# Substitutions in a minibinder against a bacterial HhH-GPD domain-containing protein

The target is a bacterial HhH-GPD domain-containing protein.

Target sequence: MKPGPAYISNRLSARFGSPEPPPRRPPLDELILTILSQNTNDRNRDRAFSALVERFPRWSDVLSSSREDLEKAISPAGLGPTKSRRIWRILVDILDPEGGNGGKGLGNLCHLSRDDARERLTSLKGVGPKTAACVLLFSCGIPAFPVDTHIFRVCRRLGILDPGADRVRAHKILEQFFLEKDYLDVHLNMIRLGREICRPRKPLCPACPFGEDCPCGMEEDRAL

Starting binder sequence: SEEEEKLRKKLLKKVEEVIEEKDKEKARELAKEILDDPEYAEIFKGLRLEMVLGGGEDFGMELAEFLGIDENSDEFNELMKVVERFKEILEEQ

This is the structural model for those sequences.
Amino acid sequence: MKPGPAYISNRLSARFGSPEPPPRRPPLDELILTILSQNTNDRNRDRAFSALVERFPRWSDVLSSSREDLEKAISPAGLGPTKSRRIWRILVDILDPEGGNGGKGLGNLCHLSRDDARERLTSLKGVGPKTAACVLLFSCGIPAFPVDTHIFRVCRRLGILDPGADRVRAHKILEQFFLEKDYLDVHLNMIRLGREICRPRKPLCPACPFGEDCPCGMEEDRAL
Amino acid sequence: SEEEEKLRKKLLKKVEEVIEEKDKEKARELAKEILDDPEYAEIFKGLRLEMVLGGGEDFGMELAEFLGIDENSDEFNELMKVVERFKEILEEQ
């Protein structure tokens, strides 16, 4: 038996509360923050972002400096030269008049349709469906559902995702499955569920708010 | 476990070898071997070769989860640098 979207949203809120929405950031700030988060823990992401905004009050200040200065700003947070090159490329593409975007920035992003905004973001190298959805949801308030590794694992175990679904298809499936008004709360609470309870190895199923409604837990019980 | 530690070391060594050689075809073959390996298959269900090679945003996080590497450890930081370099090499034309 697989649970419906309202049931999942309500059980997550009952277990974890209603999370406080993060403060909205301008789209470029959110994009850089999310790029920093790729393959990075939360502490290092936050340390790197703080260091960048302290050193470079405007993102154009990065391009006026050097890649070496960018790298020096984030290396104490444990991020290496590859991340600095990725950020530099994105800033060139968005802000440099000779870049792929003609130097126009992301100021108009939140006024585009969801599909147009998503396409503009995913046309940037290193920006996939999760990063694009994060910028749309958290910066613009446009309903897009970011699917990280925890959400992907939990939703597969709950049977919402078919066995062959990849990350691109998962974003489409889950955006159609969950109610748009619940995207933020479900995203934040399901990540907590995946970190604290529905872990990749040795999940703590007795503590799970879904209990007998999770097909994965029922199959393990039958194996006894 | 000791078996997981051995697998982790093998995988890390293979990724580093691909990075040093900067061979895109070998990088694609390695990613396919990882995705076809039964011990990795459960973690990488739903990933496609193209996502791993060109668009897999959280591949390193899934790898660390499989290997049991604590996200707050120095070992995690070093693994993520290798993964990010691997992705960069595969994205170059």

All structures, and all judgments of whether a substitution strengthens, weakens or preserves binding, are computed rather than measured.

## 1. E62M + E65D

E62M + E65D likely disfavors complex formation relative to the starting design, which remains the template for further substitutions. M62 rests against target R167 but cannot form the glutamate's salt bridge. The shorter D65 still pairs with target R153 but loses the hydrogen bond to T149. Either polar loss could be responsible.

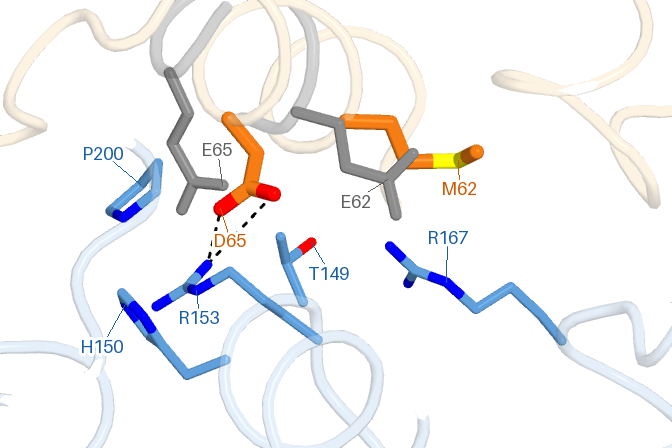
E62M + E65D near target T149, R153 and R167, with old side chains gray, new ones orange and target residues blue. Throughout, dashed lines are the polar contacts of just the one model drawn; some don't hold up in repeat predictions, and the text doesn't count them.

## 2. G46F + R48K + M51V + E57N

When G46F + R48K + M51V + E57N is introduced, predicted binding is weakened. Binder E57 hydrogen-bonds to target Q38, T131 and the backbone of G128, K130 and T131. The shorter, neutral N57 keeps only a backbone bond to target N39, and the binder shifts. F46 gains contact with target F152, while binder positions 48 and 51 remain unengaged.

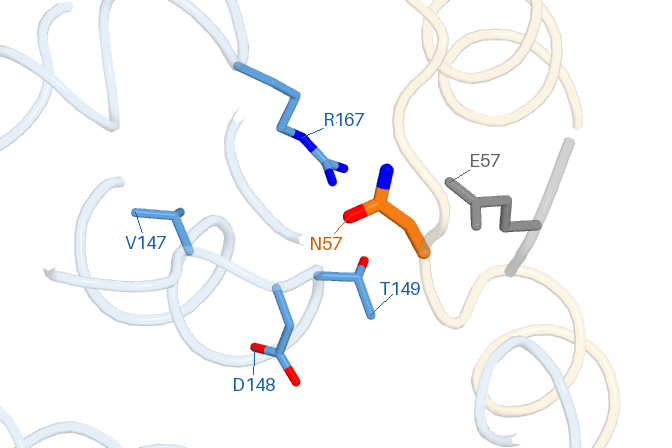
E57N near target V147, D148, T149 and R167, with the old binder superimposed on the new pose.

## 3. D58Q + F59W + N72I + E84Q

The predicted affinity of D58Q + F59W + N72I + E84Q comes out far behind the template's. The substitutions remove charges that pair binder D58 with target K130, and binder E84 with target K83 and R86. The variant cannot be placed reliably on the target, so the cause is unresolved.

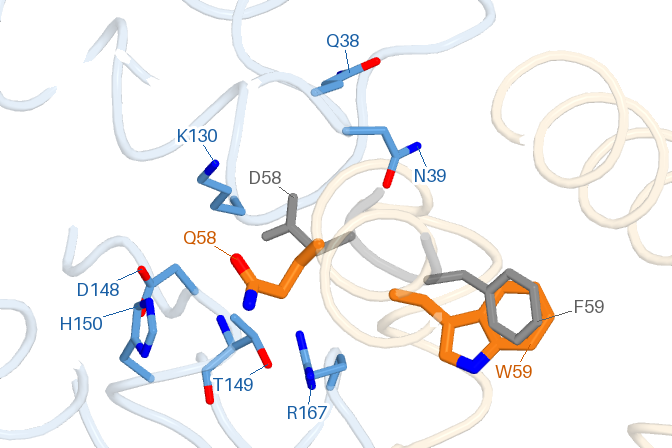
D58Q + F59W overlaid on the template's pose, near target N39, K130 and R167.

## 4. R85Q + E88W

R85Q + E88W is expected to leave affinity about intact, and is not carried forward. Q85 removes a positive charge near the target's own R85. W88 trades a hydrogen bond to target T82 and a salt bridge with target R85 for broader packing that extends to R86 and R89. These gains and losses may cancel.

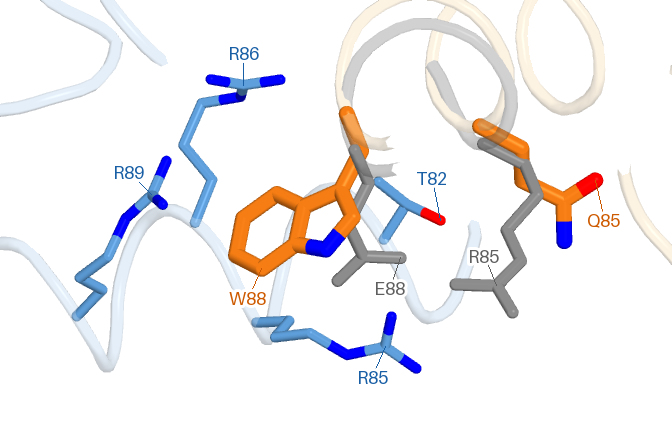
R85Q + E88W beside target T82, R85, R86 and R89.

## 5. L53T + A64V + E84Q + K87F

L53T + A64V + E84Q + K87F likely favors complex formation by a large margin, and this variant becomes the template. In a shifted pose, Q84 gives up salt bridges with target K83 and R86, lies against L79 and P81, and hydrogen-bonds to the side chain and backbone of T82. F87 removes a positive charge near target R86 and rests on T82.

Neutral side chains may fit this partly nonpolar patch better. T53 and V64 make no persistent target contact but could influence the binder's shape, so no single substitution can be credited.

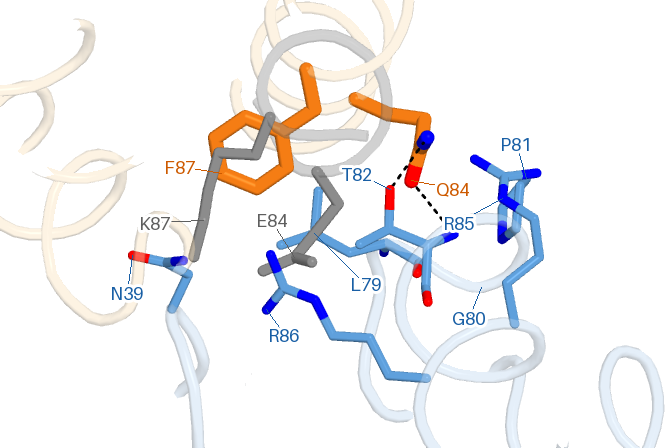
E84Q + K87F beside target L79, P81, T82 and R86.

## 6. Q84E + E88F

With Q84E + E88F in the new template, modelled binding is greatly weakened. E84 retains the glutamine's contacts, and F88 loses only a glancing contact with target P81. The contacts do not explain the drop, although placing a charge against target L79 and P81 may carry a desolvation cost.

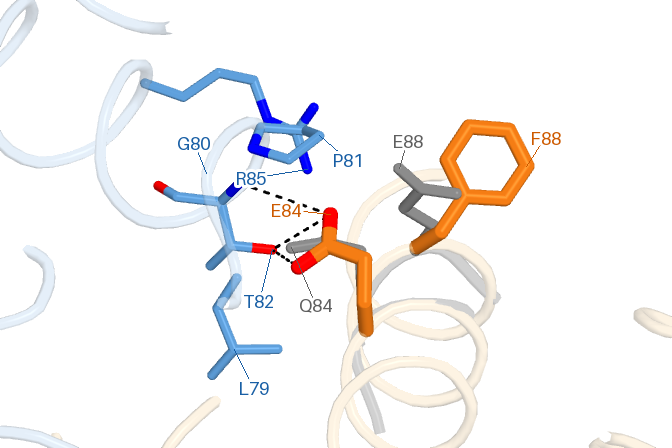
Q84E + E88F near target L79, P81 and T82.

## 7. E88Q + E91A

The computed affinity of E88Q + E91A falls far behind the template's. A91 loses the salt bridge with target R85, a residue that Q88 only grazes. Binder E5 and V83 also lose their contacts with target R201 and L79, respectively. Removing acids near an arginine-rich helix plausibly reduces electrostatic attraction.

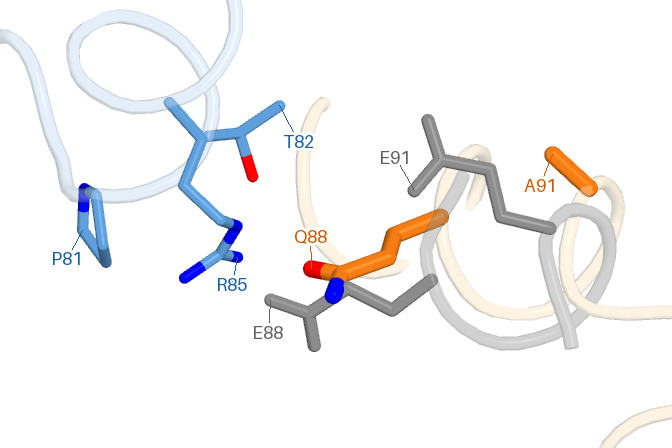
E88Q + E91A near target P81, T82 and R85.

## 8. M80L + F87R

M80L + F87R is expected to lower affinity sharply. R87 replaces aromatic packing against target T82 with a positive charge near target R86, which probably repels it. L80 contacts target T40 instead of N39, and binder Q84 loses its hydrogen bonds to target T82.

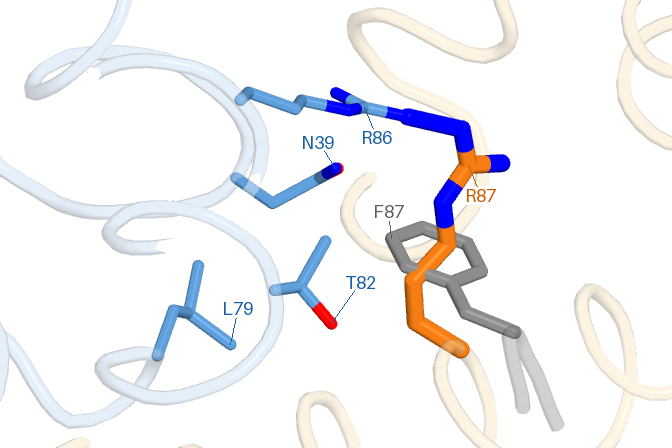
F87R near target L79, T82 and R86.

## 9. E17K + R85L

E17K + R85L likely favors complex formation, and both substitutions join the template. Neither binder position contacts the target persistently before or after the change, although binder E57 gains packing against target Q38. Any benefit appears indirect, and the contacts do not establish its source.

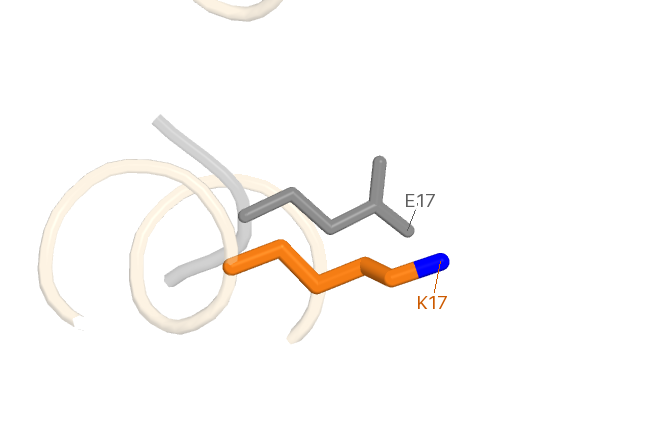
E17K, with no target residue close enough to be drawn.

## 10. D58F + G68V + M80Q + E91R

Introducing D58F + G68V + M80Q + E91R weakens predicted binding. F58 still touches target R167 but forfeits the salt bridges to it and to K130, while R91 puts a like charge beside target R85. V68 gains packing against target R201 and Q80 a hydrogen bond to target N39, apparently too little to offset the lost charge pairing.

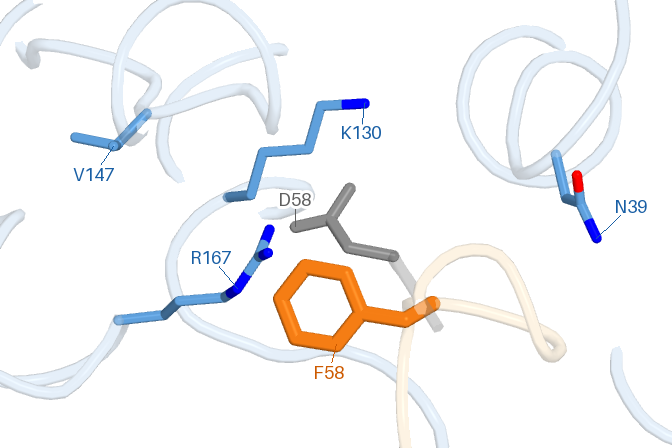
D58F near target K130 and R167.

## 11. E57Q + E71T + N72Q + E91D

In predicted affinity, E57Q + E71T + N72Q + E91D trails the template. Q57 disengages from target Q38 and the G128–T131 segment. T71 keeps its backbone bond to target N41 but loses a salt bridge with R195, and the shorter D91 no longer pairs with target R85. Q72 stays peripheral, so the other substitutions are the likelier causes.

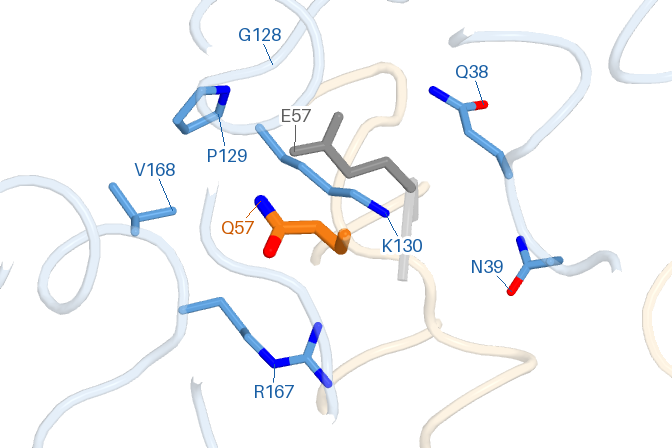
E57Q near target Q38, G128 and K130.

## 12. E5K + E57L + G60A + E88D

E5K + E57L + G60A + E88D is expected to lower affinity greatly. The nonpolar L57 side chain cannot hydrogen-bond to target G128–T131, and K5 loses the salt bridge with target R201. A60 adds packing against target N39 and D88 pairs with target R85, but these gains seem insufficient.

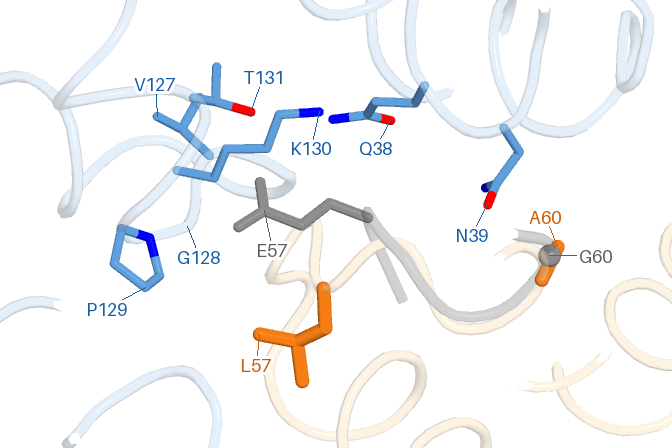
E57L + G60A near target N39, G128, K130 and T131.

## 13. E65I + F87N

E65I + F87N likely disfavors complex formation. I65 preserves packing against target T149 and P200 but loses the hydrogen bond to T149 and the salt bridge with R153, suggesting that packing alone is inadequate here. N87 exchanges aromatic contact with target T82 for a hydrogen bond, which may also contribute.

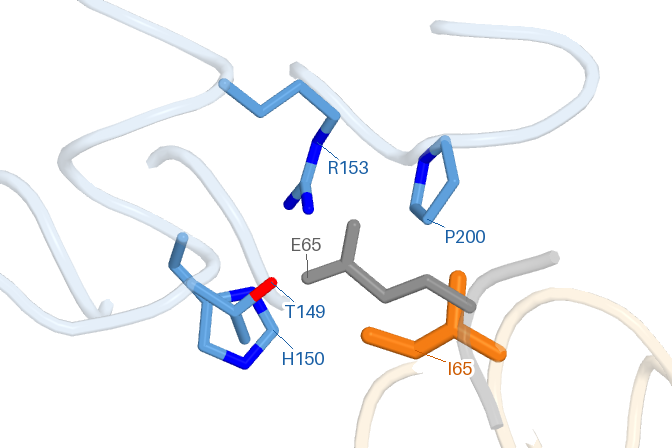
E65I among target T149, H150, R153 and P200.

## 14. G60E + F76W

When G60E + F76W enters the template, computed binding is much weaker. Both larger residues pack against and hydrogen-bond to target N39, yet binder G55 and G56 lose their backbone bonds to target R86 and N39, respectively. The added bulk may displace the binder loop.

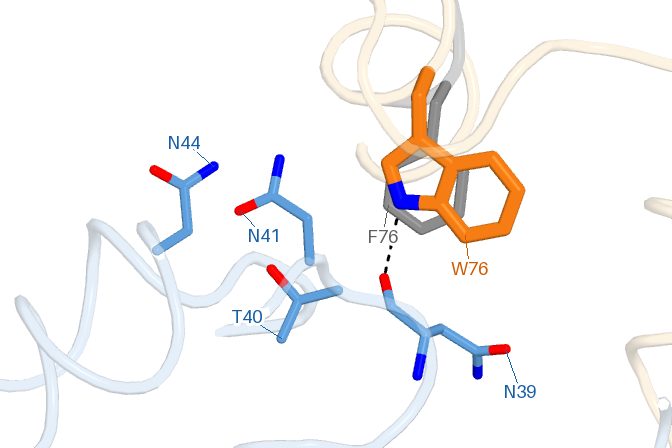
F76W beside target N39, T40, N41 and N44.

## 15. E57Y + E62W

The modelled affinity of E57Y + E62W comes out behind the template's. Y57 leaves target G128–T131 for R167 and V168, while W62 gives up the salt bridge with target R167 and meets L224. The new aromatic contacts appear to be poor replacements for those of the carboxylates.

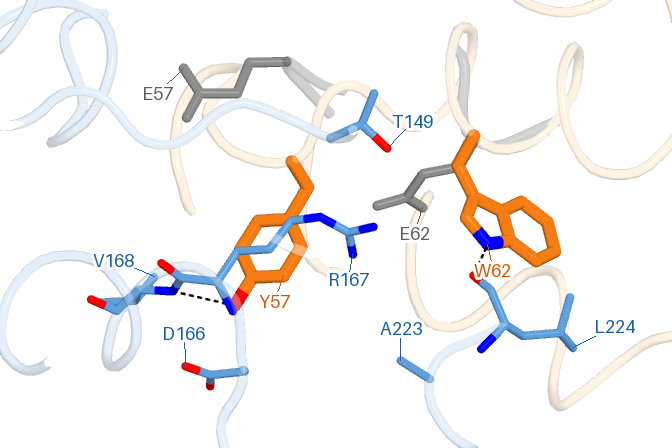
E57Y + E62W near target R167, V168 and L224, with the old binder superimposed on the new pose.

## 16. E57Q + E62K + E65M + F66D

E57Q + E62K + E65M + F66D is expected to reduce affinity. Q57 trades target G128–T131 for a backbone bond to R167. K62 and M65 lose the salt bridges with target R167 and R153, respectively. The new acid, D66, only brushes target R201, which suggests that the placement of negative charge matters.

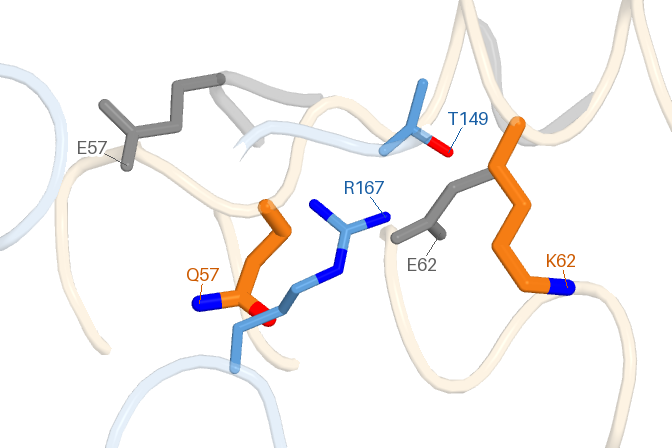
E57Q + E62K near target T149 and R167, with the old binder superimposed on the new pose.

## 17. E57Q + E62V + N72Q + F76Q

E57Q + E62V + N72Q + F76Q likely makes complex formation less favorable. Here Q57 keeps most of the glutamate's contacts, losing the bond to the target K130 backbone. V62 cannot form a salt bridge with target R167, and binder D58 loses that pairing too. Q76 swaps packing against target T40 for a bond to the N39 backbone, while Q72 changes little. Lost charge is a plausible cause.

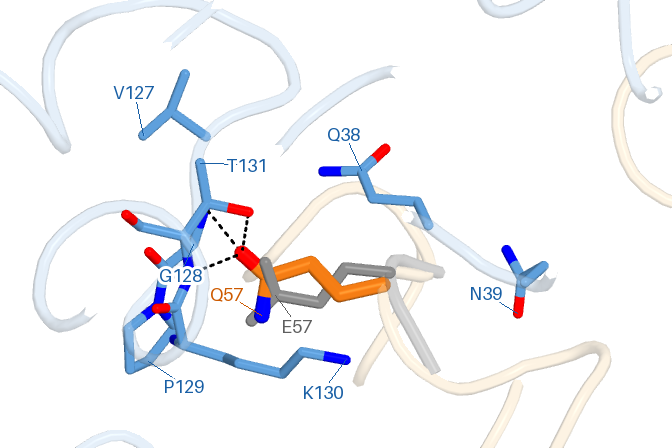
E57Q beside target Q38, G128, K130 and T131.

## 18. E57K + N72D + F76Y + E88A

With E57K + N72D + F76Y + E88A, predicted binding is greatly weakened. No reliable pose emerges, so contacts cannot explain the result. Lysine is probably ill-suited to the site beside target K130 that holds binder E57, but its effect is not isolated.

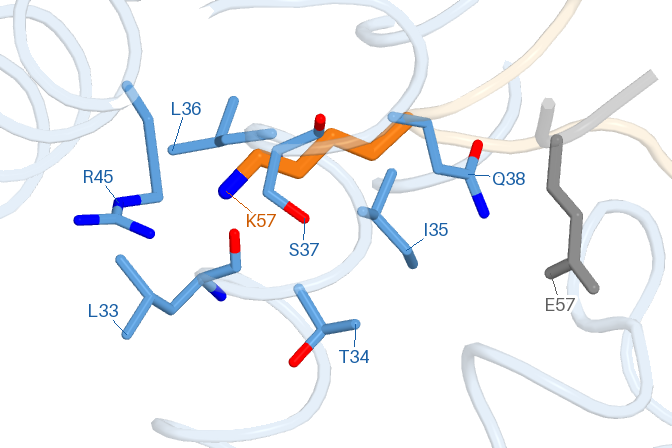
E57K overlaid on the template's pose, near target S37, Q38 and R45.

## What the predictions favor

The best design is variant 9, which carries E17K + L53T + A64V + E84Q + R85L + K87F and is predicted to bind far better than the starting design.

Final binder sequence: SEEEEKLRKKLLKKVEKVIEEKDKEKARELAKEILDDPEYAEIFKGLRLEMVTGGGEDFGMELVEFLGIDENSDEFNELMKVVQLFFEILEEQ

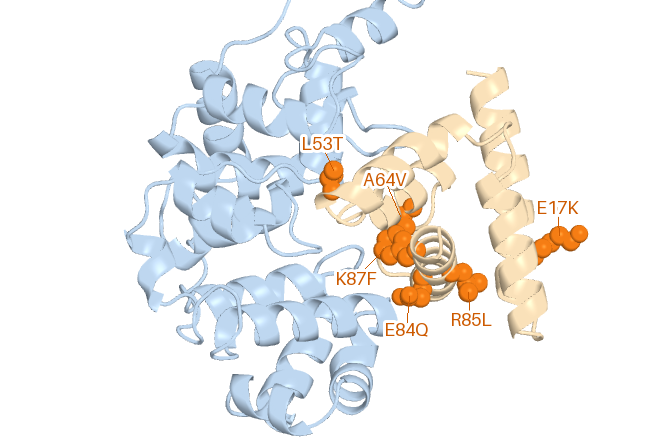
The final complex, with the target pale blue, the binder pale orange and side chains that differ from the start as orange spheres.

Because every variant combines substitutions, preferences at single positions are inferences. The predictions favor well-placed acids against this basic surface. Binder E57 hydrogen-bonds to target G128–T131, and every variant replacing it fares worse. Binder D58 pairs with target K130 and R167, E62 with target R167, E65 with target R153 and E91 with target R85. Binder E5 and E71 add salt bridges to target R201 and R195.

Around target N39, the predictions favor a glycine-rich binder segment that bonds through its backbone, with G60 kept small and F76 and M80 packing nearby. At target L79, P81 and T82, they favor neutral binder residues: nonpolar V83, hydrogen-bonding Q84 and aromatic F87.

They disfavor positive charges facing the target's arginines, extra bulk around target N39, and hydrophobic packing gained at the expense of the acids at binder positions 57, 58, 62 and 65.